The target is a DinB-like domain-containing protein from Bacillus.

Target sequence: MKKQDLIEHNESISEWVLSLEEAGDEAWLAPTAEGKWPPAAIVSHMLFWDQYSLTERFPYFAEGAKLPGFPDFQKINDEAEAYALSGTAKEEILRRFAETRARIIQMLAGLEESDLDKEFFIGGNKLSAREYFIDFAEHDLHHKEQVEQFLNARSS

Starting minibinder sequence: QRESVLAFLYRATDGIGDDEDAIEAVLDEVEEEFGSVDEWKVRLFASHQDGESIEAGRRLLAALRRR

Here is the predicted structure of the unmutated complex.
């Protein structure tokens, strides 16, 4: 994916998340399957990982950088779930998601294409900035499909 | 359409449960199809699981670390 493809992906995900305003409050909080997250928790999970990336990863991307390994991801996931299920308004979750993605899009727009080819280490794993954004784009599409399949099944 | 490592992991672990032989087979297939088993991909996959899928992510990571 080129820089522009990554920008367009992030714009598309932000548009999709904002469109969930039209989902009813019952569907928003209903588990997508038995024991699975509801849409509220899925969007909050995506939000919390975006915020983690903005604070703990993106500022430190540099050729040959050695970044800390994966965080305690279960703690991040549990915090995002608790946030979503603690009575936080849908509109607030959607607004924060869109604001956070706008910061990511603005950062991407400020990069040169060659900046995406910088290679660094997360823990013992070598990857490029481009690979980081592609991997999270795949994650976005996975969760979008999960939510969309659930919502479409309820409206049939 | 070219399937990515993450897209493969999402598909190959669906319904796998706690079957250790199936978990090892998934890692073998990743190596065969993509040339190597990247711990970053497995950790990223595991970090985004919910419900019963959490265990598949944990077992994949544990199996990778034993290699």
């Amino acid at each position: 994916m080129k820089k522009q493809d990554l920008i367009e992906h992030n714009e598309s995900i932000s548009e999709w998340v904002l469109s969930l305003e039209e989902a009813g409050d019952e569907a928003w909080l209903a588990p997508t399957a038995e024991g699975k997250w509801p849409p509220a928790a899925i969007v909050s999970h995506m939000l919390f990982w975006d915020q983690y990336s903005l604070t703990e990863r993106f500022p430190y991307f540099a050729e040959g950088a050695k970044l800390p390994g994966f965080p305690d991801f279960q703690k991040i996931n549990d915090e995002a779930e608790a946030y979503a299920l603690s009575g936080t308004a849908k509109e607030e979750i959607l607004r924060r998601f869109a604001e956070t993605r706008a910061r990511i899009i603005q950062m991407l727009a400020g990069l040169e294409e060659s900046d995406l080819d910088k290679e660094f280490f997360i823990g013992g794993n070598k990857l490029s900035a481009r690979e980081y954004f592609i991997d999270f784009a795949e994650h976005d599409l996975h969760h979008k499909e999960q939510v969309e399949q659930f919502l479409n099944a309820r409206s049939s | 359409q070219r399937e990515s490592v993450l897209a493969f992991l999402y598909r190959a672990t669906d319904g796998i449960g706690d079957d250790e032989d199936a978990i090892e087979a998934v890692l073998d297939e990743v190596e065969e199809e993509f040339g190597s088993v990247d711990e970053w991909k497995v950790r990223l996959f595991a970090s985004h699981q919910d419900g019963e899928s959490i265990e598949a992510g944990r077992r994949l990571l544990a199996a990778l670390r034993r290699r």

Every structure and every change in binding described here comes from prediction, not measurement.

## Mutant 1

How would you categorise the binder mutations Tyr10→Asn/Glu39→Thr/Arg43→Met/Asp50→Gln: predicted to enhance affinity, reduce it or leave it alone?

Result: Affinity-neutral, as predicted against the starting design. That design remains the parent sequence, the best so far, on which each mutant is built. Asn10 loses tyrosine's hydrogen bond to target His139. Uncharged Gln50 trades a salt bridge with target Lys36 for a hydrogen bond to target Gln146. Thr39 settles against target Asn125, and Met43 keeps arginine's contact with target Phe70. Gains and losses may cancel.

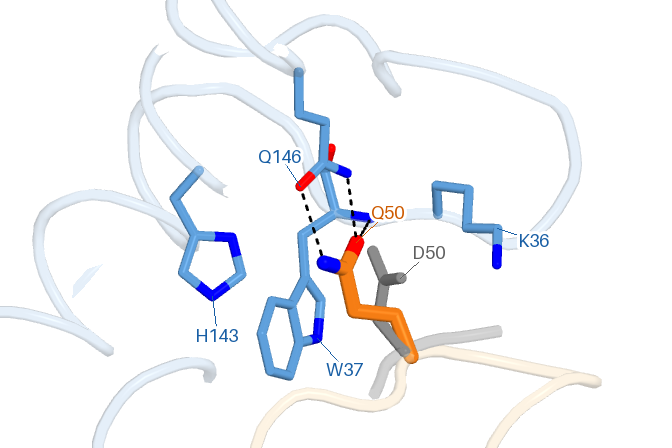
Asp50→Gln beside target Lys36, Trp37 and Gln146, with the old side chain gray, the new one orange and target residues blue. Only one of the repeated predictions is pictured each time, with dashes for its possible hydrogen bonds; the discussion ignores those that don't recur across predictions.

## Mutant 2

Should you expect Asp38→Phe/Glu39→Lys/Ala46→Gly/Gln49→Asp to boost binding?

Result: No, expect a steep decline; the parent stays. The mutant cannot be placed reliably on the target. The original residues only graze target Asn125, Phe73 and Trp37, so their contacts explain little. Glycine at 46 might destabilise the binder's third helix.

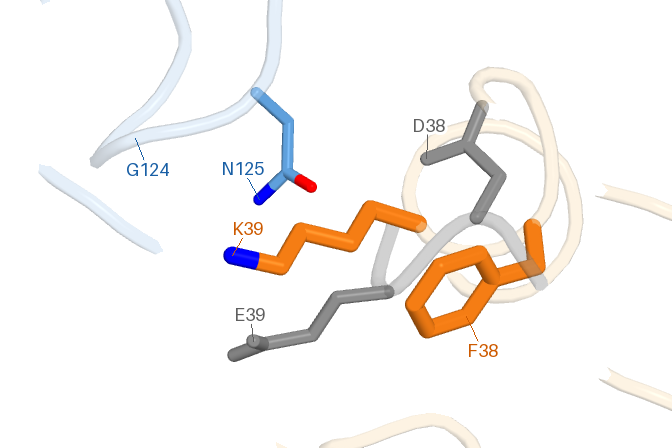
Glu39→Lys and Asp38→Phe near target Gly124 and Asn125, with the mutant overlaid on the parent's pose.

## Mutant 3

For binding to the target, is Lys41→Glu/Leu44→Ile/Ser47→Gln/Ser53→Glu an upgrade or a downgrade?

Result: A predicted downgrade, and it is discarded. Its binding position is uncertain. In the parent, Lys41 forms a salt bridge with target Asp135, which glutamate would probably repel. Glutamine may also crowd the space Ser47 occupies among target Trp49, Phe70 and Phe73.

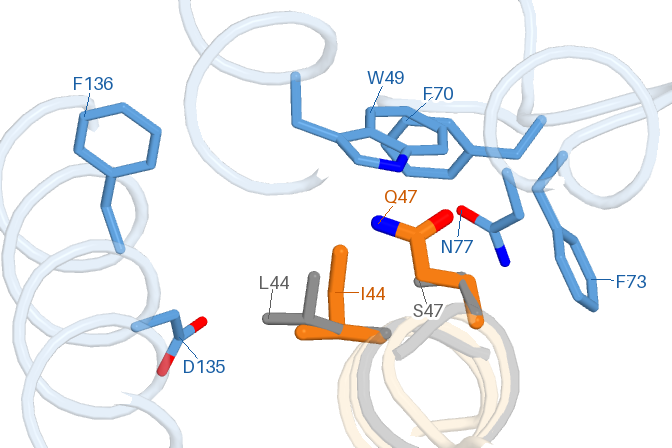
Ser47→Gln and Leu44→Ile with target Trp49, Phe70, Phe73 and Asp135.

## Mutant 4

Would you keep Arg43→Glu/Phe45→Ala/Ala46→Val/Ser47→Ala or drop it?

Result: Keep it; predicted binding improves, and this becomes the parent sequence. In the third helix, Val46 rests against target Phe73, which alanine hardly reached. Ala47 retains serine's aromatic neighbours and its backbone hydrogen bond to target Asn77. Glu43 still meets target Phe70, and position 45 makes no lasting contact either way.

Elsewhere, binder Asp14 gains a salt bridge to target Lys36, and binder Arg58 a hydrogen bond to target Gln74. Nonpolar side chains plausibly suit the aromatic patch, but no single mutation can take the credit.

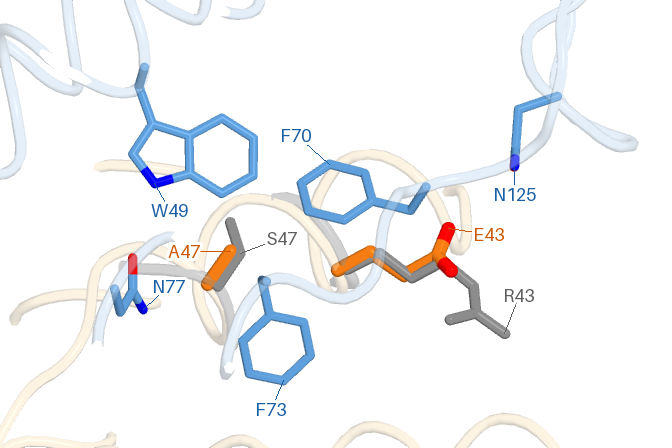
Ser47→Ala and Arg43→Glu with target Trp49, Phe70, Phe73 and Asn77.

## Mutant 5

Is Leu6→Phe/Asp38→Glu/Asp50→Leu/Arg58→Ile predicted to be affinity-enhancing, affinity-reducing or affinity-neutral?

Result: Strongly affinity-reducing in the prediction, so the parent stands. No dependable pose emerges. Leucine cannot reproduce the side-chain bonds from the binder's loop residue Asp50 to target Lys36 and Trp37, nor can isoleucine replace Arg58's hydrogen bond to target Gln74. Losing both polar anchors may be the problem.

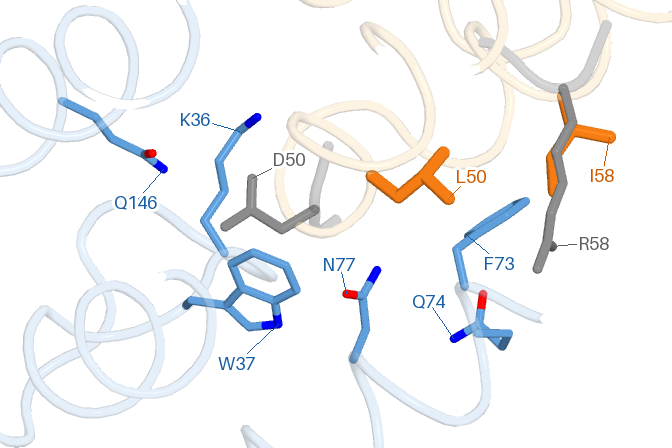
Asp50→Leu and Arg58→Ile near target Lys36, Trp37 and Gln74, with the mutant superimposed on the parent's pose.

## Mutant 6

Is a boost in binding likely from Leu6→Val/Glu43→Asn/Ala47→Gln/Asp50→Tyr?

Result: No, a large decline is predicted, and nothing carries forward. Shorter Val6 leaves target Asp135 and only brushes Glu138. Gln47 gains a backbone hydrogen bond to target His45 but loses Phe73. Tyr50 bonds to target Gln146 while giving up aspartate's bonds to Lys36 and Trp37. Binder Ser53 also releases target Lys36, so the new bonds apparently fail to compensate.

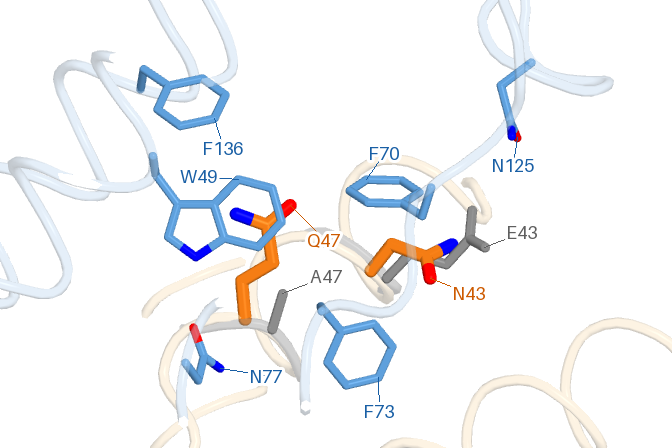
Ala47→Gln and Glu43→Asn with target Trp49, Phe70, Phe73 and Asn77.

## Mutant 7

Does Trp40→Phe/Glu43→Arg upgrade or downgrade binding?

Result: A downgrade is predicted, leaving the parent in place. Trp40, in the third helix, lies among target Phe70, Ile122, Asn125, Leu127, Tyr132 and Phe136. Phenylalanine keeps most of this packing but loses Phe136 and the hydrogen bonds to target Asn125 and Asp135. Arg43 touches target Phe70 as glutamate did. Either mutation could be responsible.

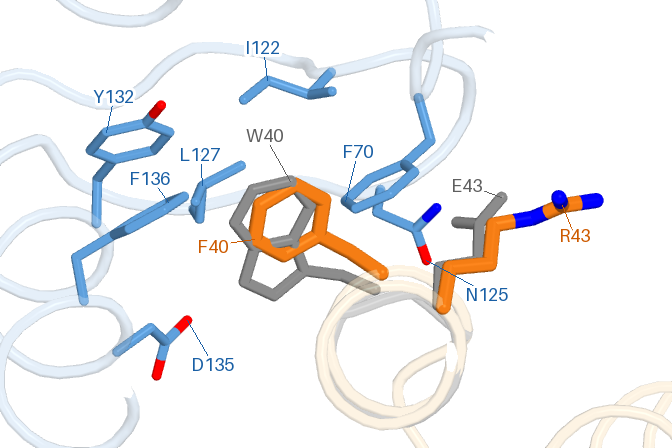
Trp40→Phe and Glu43→Arg with target Phe70, Ile122, Asn125 and Asp135.

## Mutant 8

Keep or drop Gly15→Thr/Leu44→Asn?

Result: Keep it; modelled binding improves, making this the parent sequence. Asn44 retains target Phe70 but loses leucine's contacts with Asp135 and Phe136. Position 15, in the first helix, has no stable target contact before or after.

Binder His48 gains a backbone hydrogen bond to target His142, and binder Arg58 now leans on target Phe73. Meanwhile, binder Trp40 loses target Phe136 and its backbone bond to Asn125, and binder Ala47 leaves target Trp49. The binder may sit differently, though these exchanges do not clearly explain the gain.

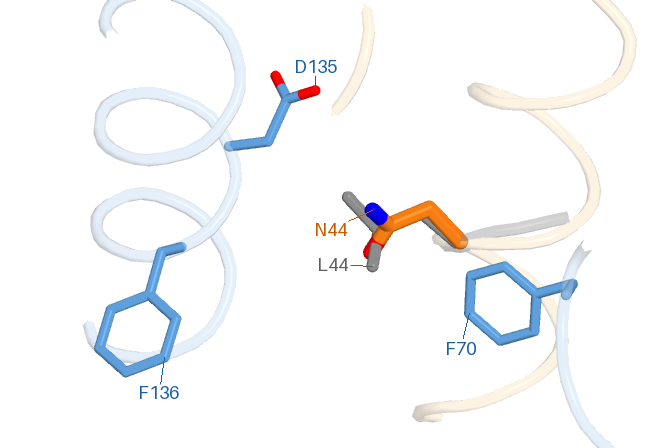
Leu44→Asn with target Phe70, Asp135 and Phe136.

## Mutant 9

Categorise the predicted effect of Ser4→Leu/Leu6→Tyr/Glu39→Tyr/Asn44→Arg on affinity: enhancing, reducing or neutral?

Result: Sharply affinity-reducing by prediction; the parent is retained. The mutant finds no convincing placement. Leucine lacks the hydroxyl with which Ser4 can bond to target Glu138. Larger side chains at 6 and 44 may also crowd target Asp135 and Phe70.

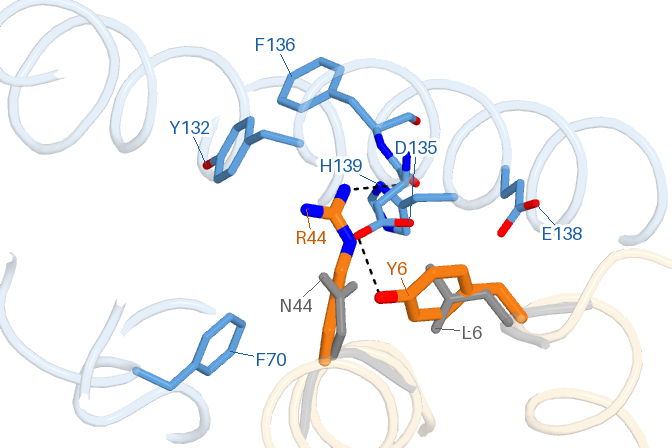
Asn44→Arg and Leu6→Tyr with target Phe70, Asp135 and Glu138.

## Mutant 10

Should you expect Lys41→Asn/Arg58→Glu to strengthen binding?

Result: No, expect a decline, and the parent stays. Short, neutral Asn41 loses lysine's salt bridge to target Asp135. In the fourth helix, Glu58 still bonds to target Gln74 but no longer lies against Phe73. Binder Ser4 also loses its bond to target Glu138. Long, positive side chains may suit both mutated sites.

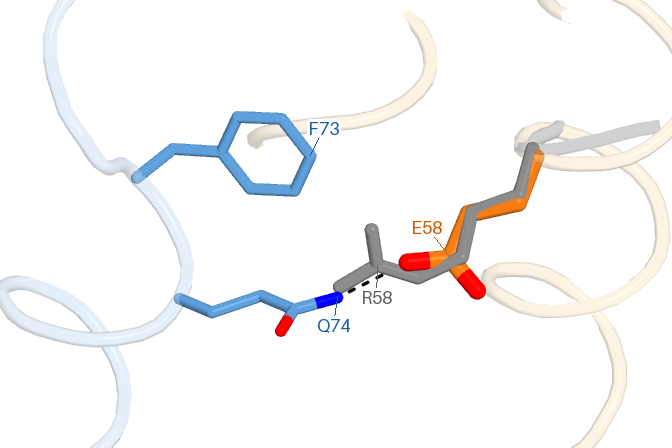
Arg58→Glu with target Phe73 and Gln74.

## Mutant 11

Is Ala7→Asn/Gln49→Ala an upgrade or a downgrade for binding?

Result: A computed downgrade, so it is set aside. Asn7 loses alanine's faint contact with target Glu138, and Ala49 loses glutamine's with target His142. The backbone hydrogen bond from binder His48 to target His142 also disappears. Gln49 may help position its neighbour despite making little contact itself.

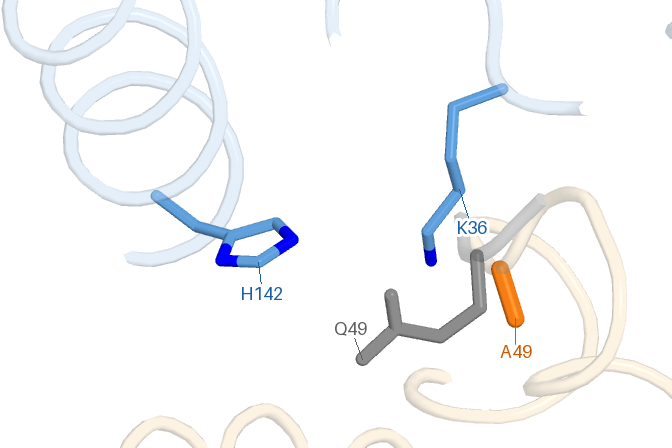
Gln49→Ala with target Lys36 and His142.

## Mutant 12

Would you keep Leu6→Arg/Asn44→Asp or drop it?

Result: Drop it; predicted binding suffers badly. Arg6 adds salt bridges to target Asp135 and Glu138, where leucine simply packed, and Asp44 still touches target Phe70. However, binder Lys41 stops packing against target Asp135, and the bond from binder His48 to target His142 is lost. Arginine may compete with Lys41, or a negative charge may be unwelcome at 44.

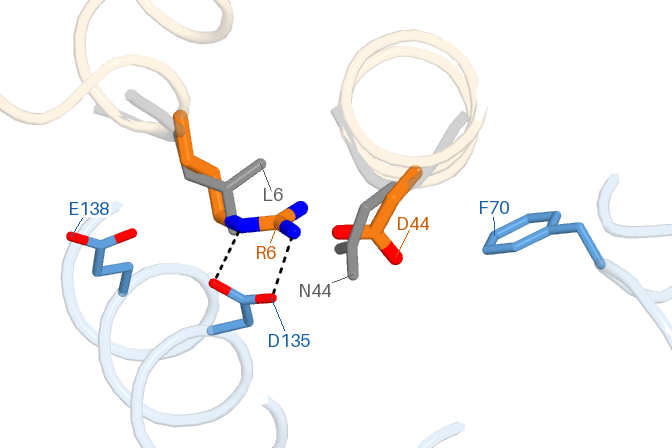
Leu6→Arg and Asn44→Asp with target Phe70, Asp135 and Glu138.

## Mutant 13

Where does Tyr10→Ser/Lys41→His fall in predicted affinity: enhanced, reduced or unchanged?

Result: Greatly reduced in the prediction; the parent holds. Tyrosine's ring, on the first helix, covers target His139 and His142, whereas little Ser10 scarcely reaches His142. Histidine at 41, shorter and usually uncharged, loses the salt bridge to target Asp135. Binder His48 also loses its bond to target His142. These losses seem to outweigh binder Ala47's renewed contact with target Trp49.

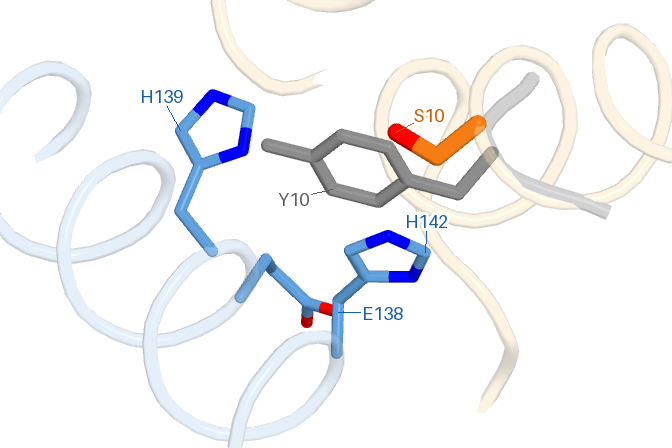
Tyr10→Ser with target Glu138, His139 and His142.

## Mutant 14

Would you expect a binding boost from Leu6→Phe/Tyr10→Asn/Glu39→Ser/Arg58→Asn?

Result: No, expect a large decline; these mutations are discarded. Phe6 leaves target Asp135 and reaches His139 and His142, while Asn10 loses His139. Asn58 appears too short for target Phe73 and Gln74. Binder Ser4 and His48 also lose hydrogen bonds, to target Glu138 and His142 respectively. Asn10 appeared in the neutral first mutant, so it may not be the main cause.

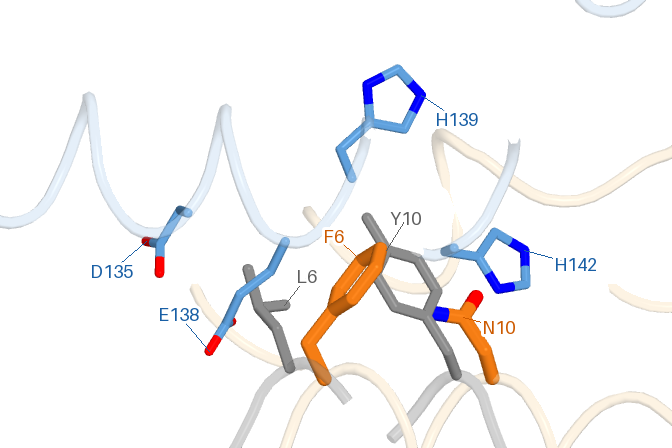
Leu6→Phe and Tyr10→Asn with target Asp135, Glu138, His139 and His142.

## Mutant 15

For binding, is Tyr10→Arg/Val46→Ala a step up or a step down?

Result: A large predicted step down, so the parent continues. Arg10 keeps target His142 but loses His139, and Ala46 hardly reaches target Phe73. Binder Leu6, Lys41 and Arg58 also lose packing against target Glu138, Asp135 and Phe73 respectively. Weakening two separate patches seems to loosen the wider interface.

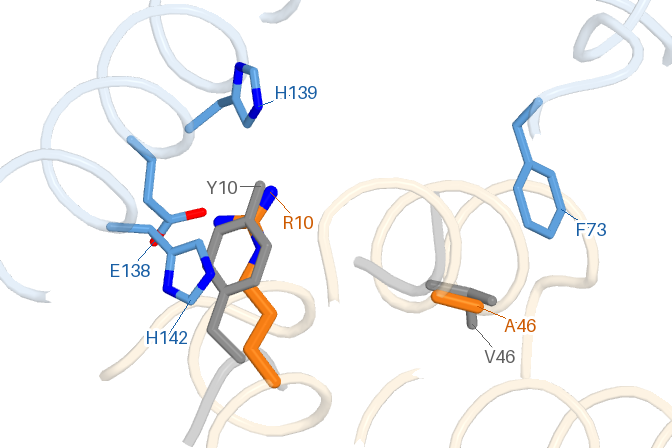
Tyr10→Arg and Val46→Ala with target Phe73, His139 and His142.

## Mutant 16

Is Leu6→Gln/Glu43→Asp/Ala47→Asp/Asp50→Val one to keep or to drop?

Result: Drop it; computed binding suffers severely. Its pose is too uncertain to read. Asp47 would put a charge where alanine nestles against target Phe70 and Phe73, which is probably costly. Val50 also removes the charge that pairs with target Lys36.

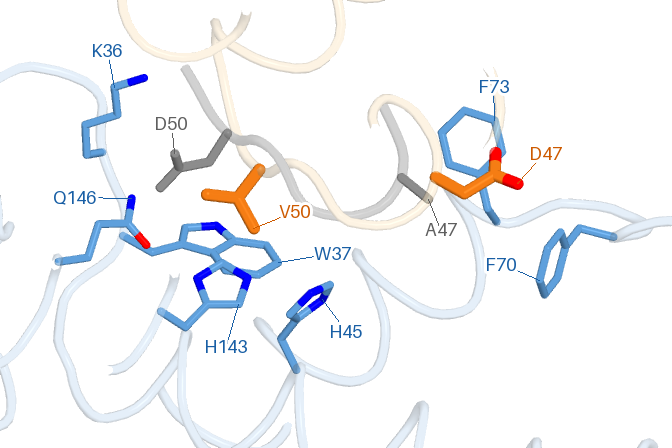
Ala47→Asp and Asp50→Val with target Lys36, Trp37, Phe70 and Phe73.

## Mutant 17

Would you class Leu6→Ala/Asp14→Glu as enhancing, reducing or neutral for predicted affinity?

Result: Affinity-reducing, as modelled; the parent is unchanged. Ala6 keeps target Glu138 but no longer reaches Asp135. Glu14 loses aspartate's salt bridge to target Lys36 and only skims His142, a reminder that equal charge does not guarantee equal geometry. Binder His48 again loses its bond to target His142.

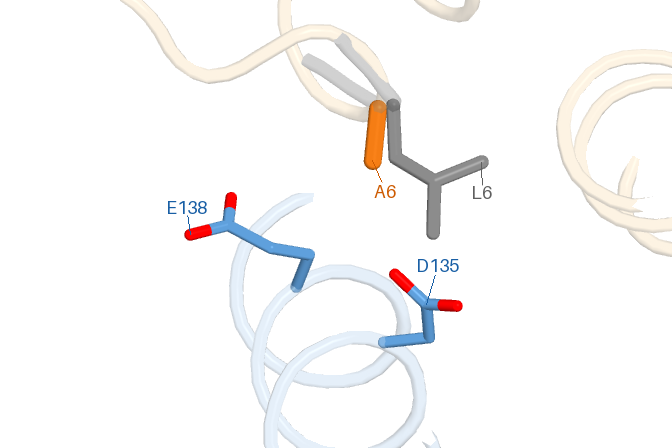
Leu6→Ala with target Asp135 and Glu138.

## Mutant 18

Should you expect Trp40→Phe/Arg58→Lys to improve binding?

Result: Yes, a boost is predicted, and this becomes the parent sequence. Phe40 keeps target Phe70, Ile122 and Asn125 but gives up Leu127. Lys58 preserves arginine's contacts with target Phe73 and Gln74, and binder Ala47 regains target Trp49.

Phe40 also appeared in mutant 7, which fared worse. There it accompanied Arg43 and replaced a tryptophan with more extensive contacts. Its value may depend on context, or Lys58 may supply the gain.

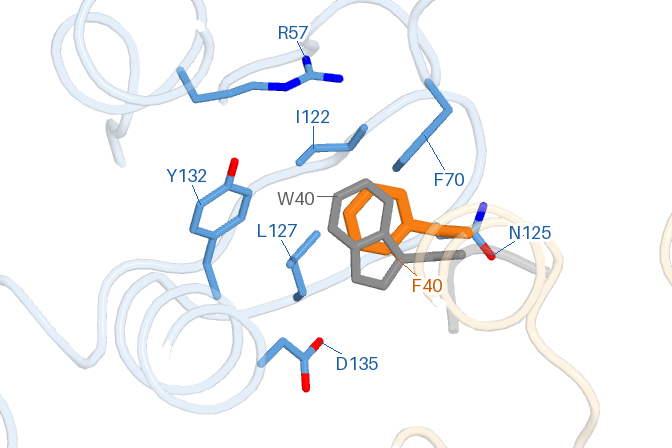
Trp40→Phe with target Phe70, Ile122, Asn125 and Leu127.

## Mutant 19

Is Phe40→Trp/Gln49→Ser an upgrade or a downgrade for binding?

Result: A large predicted downgrade, and it is dropped. Trp40 adds packing with target Leu127 and Tyr132 and hydrogen bonds to Asn125 and Asp135, while binder Asp14 regains its salt bridge to target Lys36. But Ser49 loses glutamine's light contact with target His142. Binder Ala47 leaves target Trp49, and binder His48 and Lys58 lose their bonds to target His142 and Gln74. Gains around position 40 apparently cannot offset these losses, though either mutation could cause them.

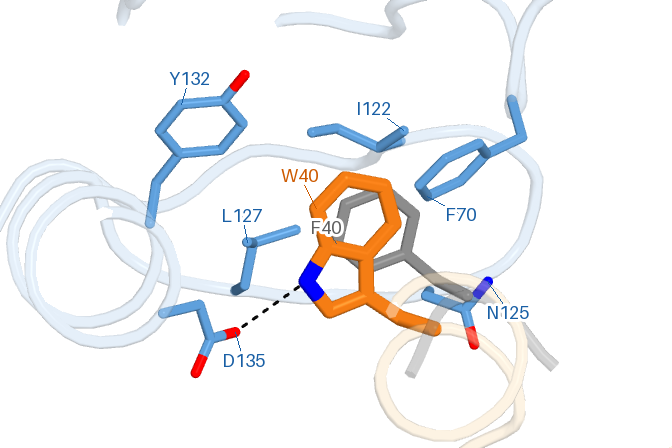
Phe40→Trp with target Phe70, Leu127, Tyr132 and Asp135.

## What the target wants

Mutant 18 is the best design, with a confidently modelled interface and far better predicted binding than the start. It carries Gly15→Thr/Trp40→Phe/Arg43→Glu/Leu44→Asn/Phe45→Ala/Ala46→Val/Ser47→Ala/Arg58→Lys.

Final sequence: QRESVLAFLYRATDTIGDDEDAIEAVLDEVEEEFGSVDEFKVENAVAHQDGESIEAGKRLLAALRRR

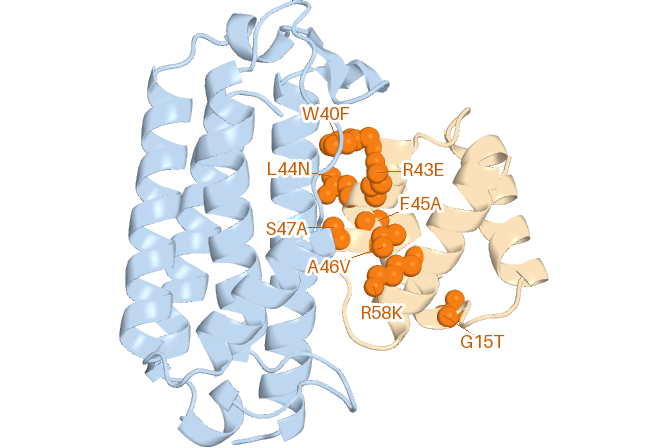
The final complex, with the target pale blue, the binder pale orange and side chains that differ from the start as orange spheres.

Because mutations came in groups, each positional preference is an inference. The predictions favor covering target Trp49, Phe70 and Phe73 with the binder's third helix: an aromatic ring at 40, valine at 46 and a small, uncharged residue at 47, supported by Glu43 and Asn44. Binder His48 bonds to target His45, His139 and His142, and both mutants that shorten neighbouring Gln49 lose the His142 bond.

Around this centre, the predictions favor binder Lys41 against target Glu131 and Asp135, and binder Asp50 and Ser53 against target Lys36. A long, positive side chain at 58 spans target Phe73 and Gln74. Near the binder's amino terminus, Ser4 bonds to target Glu138, Leu6 rests on target Asp135, and Tyr10 covers target His139 and His142.

The predictions argue against bulk or charge at 47, hydrophobic replacements at 50, removing the positive charge at 41 or 58, and replacing Leu6. They also discourage adding salt bridges or hydrogen bonds at one site when established contacts elsewhere give way.